The starting design is an 83-residue minibinder that lays its fifth helix across an ABM domain-containing protein from Sphingomonadaceae. All structures and outcomes here are computed rather than measured, so real binding may differ.

Target sequence: MLLEIAEIEVRPGAEDEFARAMRETGVPHLAACEGVVSARFGRGVENPSKFTFNVVWTSMEAHQAVRDLEDFGKFRAAFGDLTIGGAMSHYEMDEALAGPSA

Starting design: QSLKELLESLPKEELKKAVEEAASQFPNGKEIAEKIKKLIGDPDKFEEEAEKLGENYNADNPEQFDMFYFLGSFKQRAAERLQ

Co-folded model of the target and the binder:
Amino acid sequence: MLLEIAEIEVRPGAEDEFARAMRETGVPHLAACEGVVSARFGRGVENPSKFTFNVVWTSMEAHQAVRDLEDFGKFRAAFGDLTIGGAMSHYEMDEALAGPSA
Amino acid sequence: QSLKELLESLPKEELKKAVEEAASQFPNGKEIAEKIKKLIGDPDKFEEEAEKLGENYNADNPEQFDMFYFLGSFKQRAAERLQ
């Protein structure tokens, strides 16, 4: 399984709008893509203008294959003009272990 | 830091490696890498092209979306190599 960690920089002042757009539209469409195991979205604590996406893909090939899917297009479009930068990193994931609070 | 500062702070060979690493996550990464490798030798032109992308950026356009986040990833990889 492949973890994608994206860090997205949002225009200062647009954070609540971006969070709403992702919660209501962007992340639901991302999570609907074939090849997505899970998708999580988070807002930076130290820097509220930074956001993270944690997406588990079945493989890098599955991640690359979704680029033309309608749902992935709707995810991209939900960014609008609210973002000013970002970067992505990928990790091969071992099996998750559940903790007592799971 | 700035794109131009990163381009001027690293040897060309290190910049090429950062381009390859950042481009590898994209289906058309070979084409992205070849285009960008032509620009690493001209920091002013590279910065001008990046500014044009930012001014005309449309997240709905998949090619522009990919290039926009390629640039962010490239900056990150280059900054890591400077350290």

Along that helix, binder P62 and F65 rest against target R76, F65 also meets target F79, and binder D66 forms a salt bridge with target R67. Binder F68 lies over target I84 and G85, while binder Y69 sits among target I8, F79, G85 and G86 and hydrogen bonds to T83. Further along, binder S73 and R77 hydrogen bond to the backbone of target M88. Two binder loops flank the helix: one brings Q25, F26 and P27 to target H90, R67 and Q64, and the other sets D60 against target A77.

## Mutant 1: position 66

D to I at position 66 is predicted to diminish binding sharply. Isoleucine has no charge to pair with target R67, and the binder no longer settles into a reliable pose, which suggests that the salt bridge anchors it. The starting design remains the incumbent.

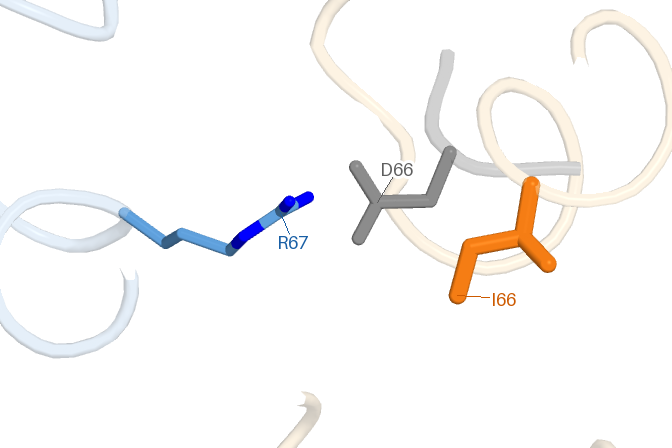
D to I at binder position 66, laid onto the earlier design's pose, with the old side chain gray, the new one orange and target R67 blue. In every panel, a dashed line is a polar contact in that particular model; the discussion ignores those that don't recur across predictions.

## Mutant 2: position 60

D to S at position 60 is expected to help, and this mutant becomes the incumbent. The aspartate leans on target A77, whereas serine only grazes target R76 and A77, and binder P27 loses touch with target R67. These thinner contacts do not explain the gain.

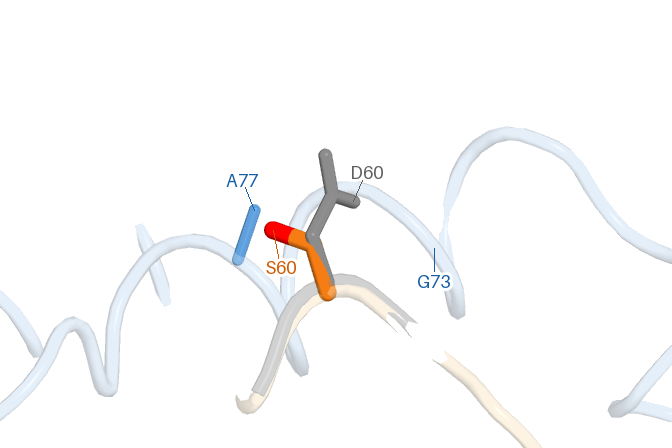
D to S at binder position 60, beside target G73 and A77.

## Mutant 3: position 73

S to F at position 73 underperforms badly in silico. Serine hydrogen bonds to the backbone of target M88; with phenylalanine, no dependable complex emerges. The ring cannot make that bond and is probably too bulky where the binder helix runs close to the target strand.

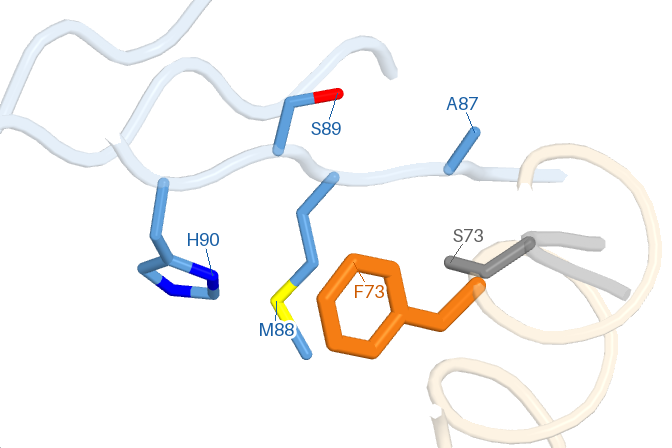
S to F at binder position 73, with target A87, M88, S89 and H90.

## Mutant 4: positions 27 and 65

P to L at position 27 with F to D at position 65 is expected to hurt severely. In the incumbent, the proline touches target Q64 and the phenylalanine lies against target R76 and F79; the mutant's placement is uncertain. A carboxylate in place of a packed ring is a plausible cause, but neither edit is tested alone.

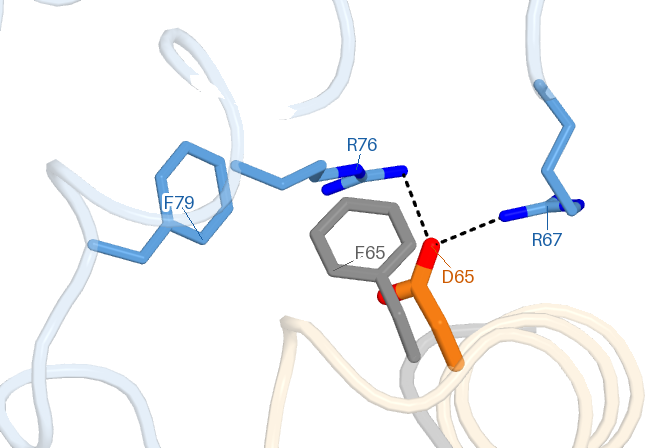
F to D at binder position 65, with target R67, R76 and F79.

## Mutant 5: position 28

N to E at position 28 is predicted to diminish binding. The asparagine only brushes target R67, while glutamate forms a salt bridge with it, and binder P62 also comes against that arginine. Since it already pairs with binder D66, a second carboxylate may compete with an existing interaction.

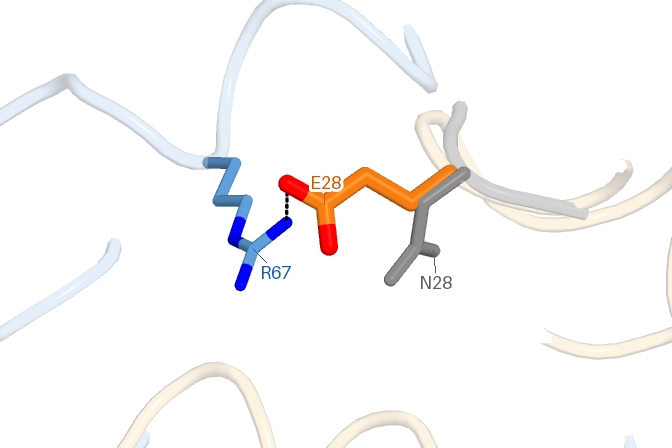
N to E at binder position 28, next to target R67.

## Mutant 6: position 69

Y to M at position 69 outperforms the incumbent in silico and is carried forward. Methionine gives up the tyrosine's hydrogen bond to target T83 and its contacts with F79 and G85, keeps I8 and G86, and reaches A87 and M88. Binder P27 regains target R67, and binder R77 adds a hydrogen bond to target S89. A flexible, nonpolar side chain may let the helix sit more comfortably along the strand.

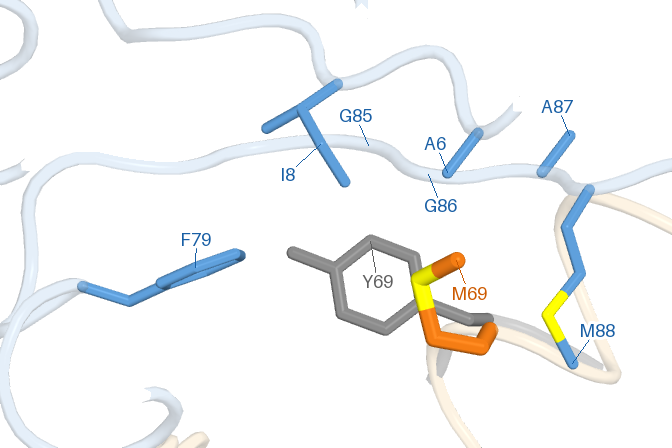
Y to M at binder position 69, among target A6, I8, F79 and G85 through M88.

## Mutant 7: position 28

With N to G at position 28, the design underperforms in silico. The asparagine's light touch on target R67 disappears, and glycine makes no lasting contact. So little is lost directly that extra flexibility in the binder loop may also contribute.

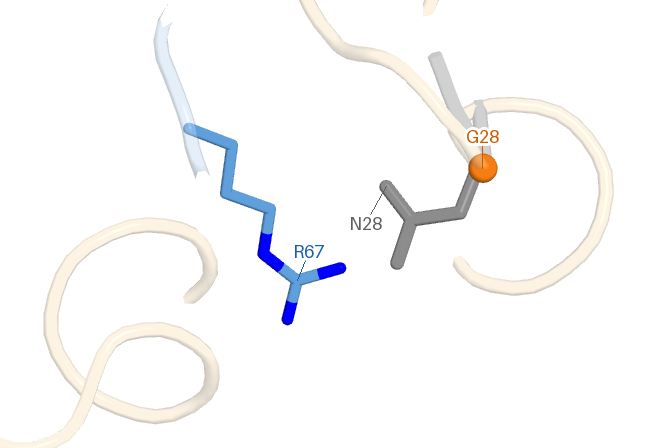
N to G at binder position 28, near target R67.

## Mutant 8: positions 66 and 69

Together, D to S at position 66 and M to T at position 69 are predicted to diminish binding greatly. No trustworthy pose remains. Serine lacks the charge that pairs with target R67, and short, branched threonine is unlikely to match methionine's reach from target I8 to M88. Either loss could be responsible.

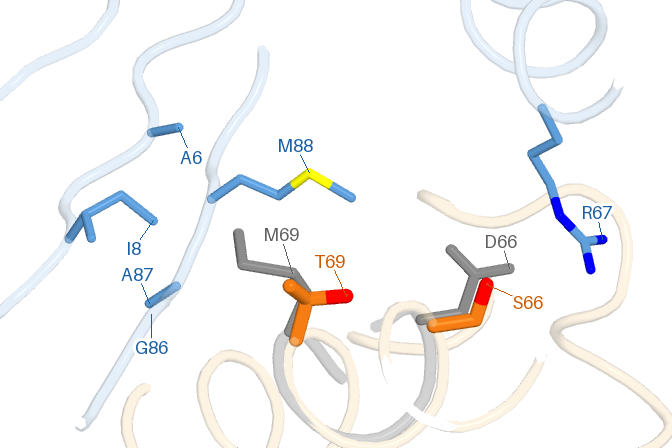
D to S at binder position 66 and M to T at position 69, laid onto the earlier design's pose, with target A6, I8, R67 and G86 through M88.

## Mutant 9: position 69

M to H at position 69 is expected to hurt a great deal. Methionine fits against target I8, G86, A87 and M88, but the histidine mutant has no well-defined placement. This largely nonpolar patch probably offers the imidazole nitrogens too little in return for the water they would shed.

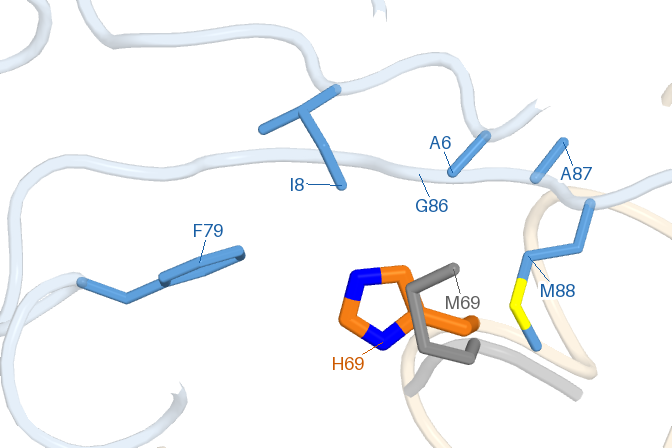
M to H at binder position 69, among target A6, I8, F79 and G86 through M88.

## Mutant 10: positions 25 and 72

Combining Q to T at position 25 with G to T at position 72 underperforms by a wide margin in silico. The glutamine rests on target M88 and H90, and the glycine skims target G86 and A87; the mutant cannot be placed with confidence. A branched side chain at 72 could prop the helix off the strand, though the two effects cannot be separated.

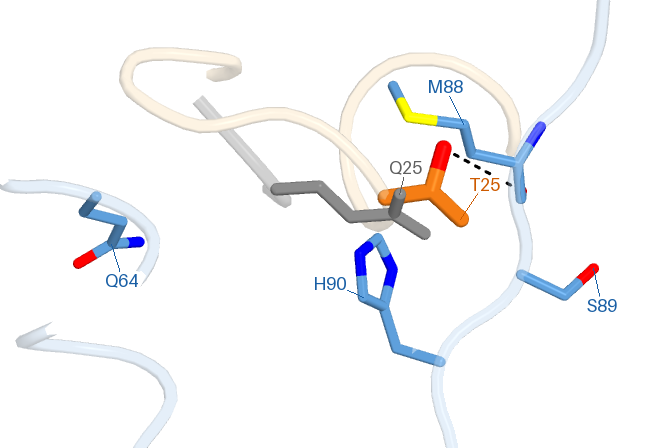
Q to T at binder position 25, with target Q64, M88, S89 and H90.

## Mutant 11: positions 25 and 57

Q to H at position 25 plus Y to Q at position 57 is expected to hurt. Histidine keeps target H90 but trades M88 for M60, while binder residue 57 stays at the fringe of target T83. Binder F68 gains target T83 and G86, binder G72 makes a backbone hydrogen bond with target G86, and binder P27 loses target R67. The added contacts bring no net benefit, and neither edit can be singled out.

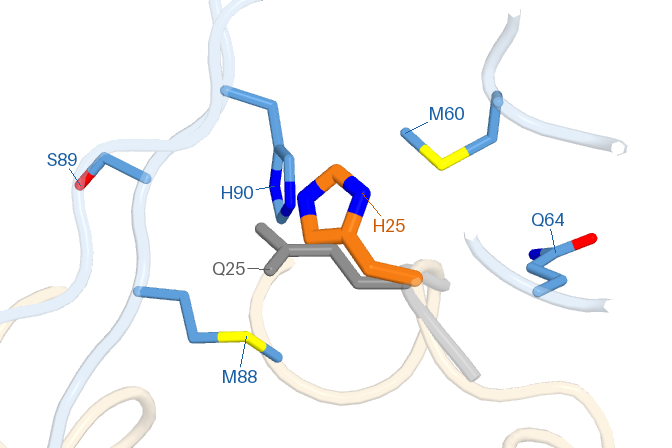
Q to H at binder position 25, with target M60, Q64, M88, S89 and H90.

## Mutant 12: position 22

A to Q at position 22 is predicted to diminish binding. Neither side chain, in the binder's second helix, holds a contact with the target, so the effect is probably indirect. Binder Q25 comes away from target M88 and H90, and binder R77 loses its bond to target S89, although binder S73 now meets target A87. The larger residue may shift the neighbouring loop.

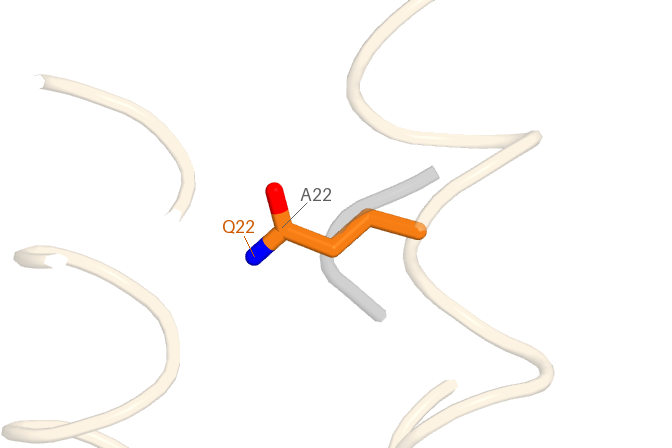
A to Q at binder position 22, with no target residue near enough to be drawn.

## Mutant 13: position 66

D to K at position 66 underperforms heavily in silico. A positive charge replaces the acidic partner of target R67, and no convincing pose survives. Repulsion may contribute, but neutral isoleucine also fares very poorly here, so loss of the carboxylate is the simplest shared explanation.

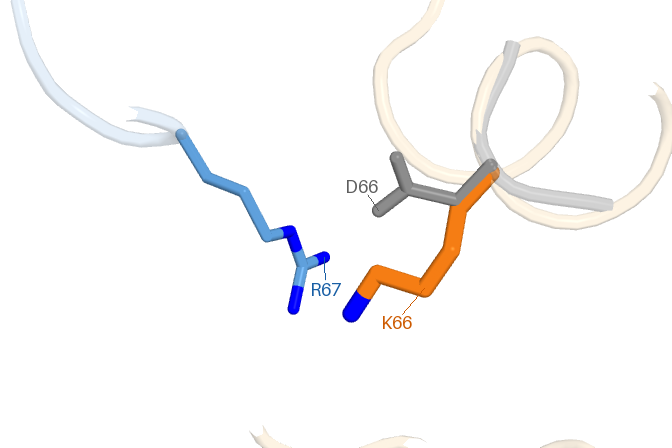
D to K at binder position 66, laid onto the earlier design's pose, beside target R67.

## Mutant 14: position 69

M to F at position 69 leaves predicted binding about the same, so the incumbent keeps methionine. Phenylalanine retains target I8, G86 and A87 and exchanges M88 for F79. The site evidently has room for a ring, which suggests that polarity is what counts against tyrosine and histidine.

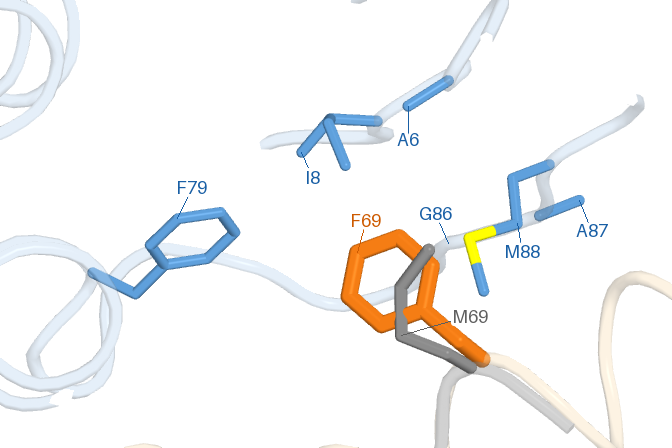
M to F at binder position 69, among target A6, I8, F79 and G86 through M88.

## Mutant 15: position 25

Q to L at position 25 is expected to hurt. Leucine touches target M88 and H90 just as glutamine does, but binder R77 loses its hydrogen bond to target S89. That loss may account for the drop; greater hydrophobicity here brings no apparent reward.

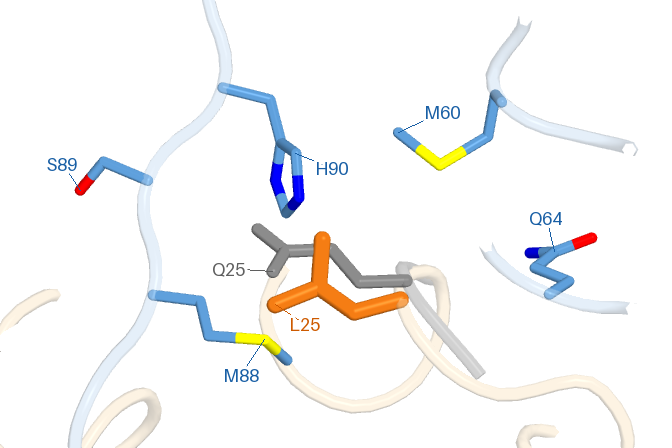
Q to L at binder position 25, with target M60, Q64, M88, S89 and H90.

## Mutant 16: position 59

The mutant with A to K at position 59 underperforms in silico. Alanine makes only glancing contact with target R76, F79 and G80, whereas lysine lies along F79 and hydrogen bonds to T83. Binder F68 and G72 also gain the same contacts as in mutant 11. These gains do not explain the result, though confining a long, charged side chain may carry a cost.

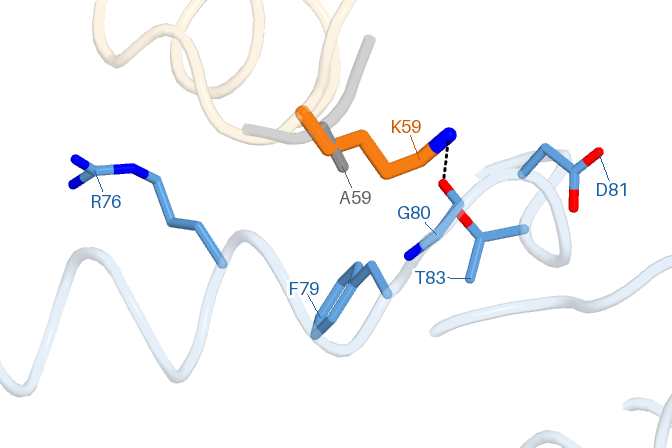
A to K at binder position 59, with target R76, F79, G80, D81 and T83.

## Mutant 17: positions 59 and 60

A to S at position 59 with S to R at position 60 is expected to make little difference, and neither edit is kept. The new serine hydrogen bonds to the backbone of target R76 and G80, the arginine settles against target A77, and binder F68 picks up target T83. Firmer contacts from this loop may merely replace interactions with water.

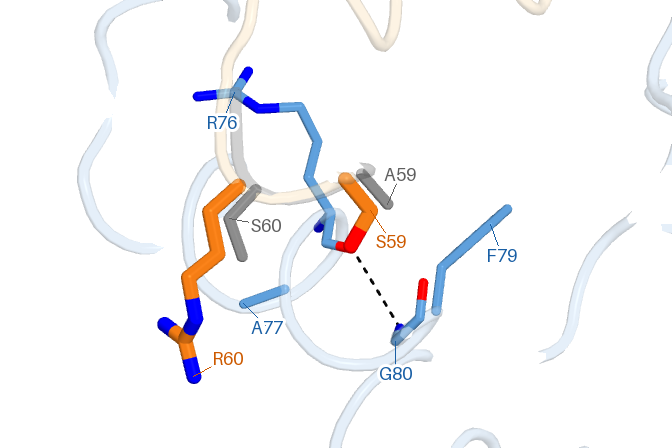
A to S at binder position 59 and S to R at position 60, with target R76, A77, F79 and G80.

## Mutant 18: positions 25 and 27

Q to S at position 25 with P to N at position 27 is predicted to boost binding, and both edits join the incumbent. Binder residue 25 leaves target M88 and H90 for M60, and its backbone hydrogen bonds to target H63. Asparagine keeps the proline's contact with target Q64 but not R67, and binder Q76 comes against target A87. A smaller side chain and a freer backbone may let the loop fit the target helix better, but the credit belongs to the pair.

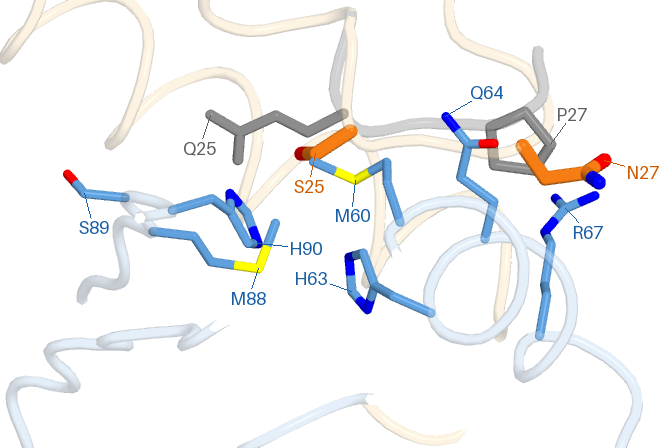
Q to S at binder position 25 and P to N at position 27, with target M60, H63, Q64, R67 and M88 through H90.

## The final design and what the target wants

Mutant 18 is the best overall and far outperforms the start in silico, with a confidently modelled interface. It carries Q to S at position 25, P to N at position 27, D to S at position 60 and Y to M at position 69.

Final design: QSLKELLESLPKEELKKAVEEAASSFNNGKEIAEKIKKLIGDPDKFEEEAEKLGENYNASNPEQFDMFMFLGSFKQRAAERLQ

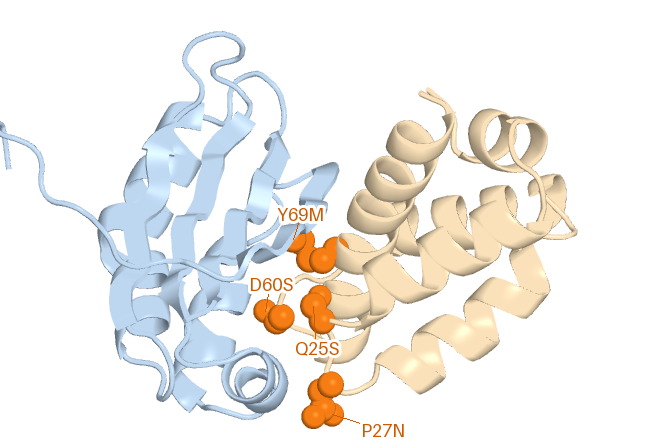
The whole final complex, with the target pale blue, the binder pale orange and the side chains that differ from the start as orange spheres.

The predictions favor a binder helix with aspartate at 66 to pair with target R67, and a sizeable nonpolar residue at 69, methionine or phenylalanine, against target I8, G86 and A87. Binder S73 and R77 supply hydrogen bonds to the backbone of target M88, supported by binder F68 on target I84 and G85 and binder Q76 bonding to target E7. Keeping binder F65 against target R76 and F79, and glycine at binder position 72, also looks prudent, though that evidence comes from paired edits.

In the binder's loops, the predictions favor S25 with N27 against target M60, H63 and Q64, along with serine at 60; serine at 59 with arginine at 60 is tolerated. They disfavor glutamate or glycine at 28, leucine at 25, lysine at 59 and, just off the interface, glutamine at 22. The clearest things to avoid are on the binder's main helix, where losing the acid at 66, placing histidine at 69 or putting a bulky ring at 73 each carries a large predicted cost.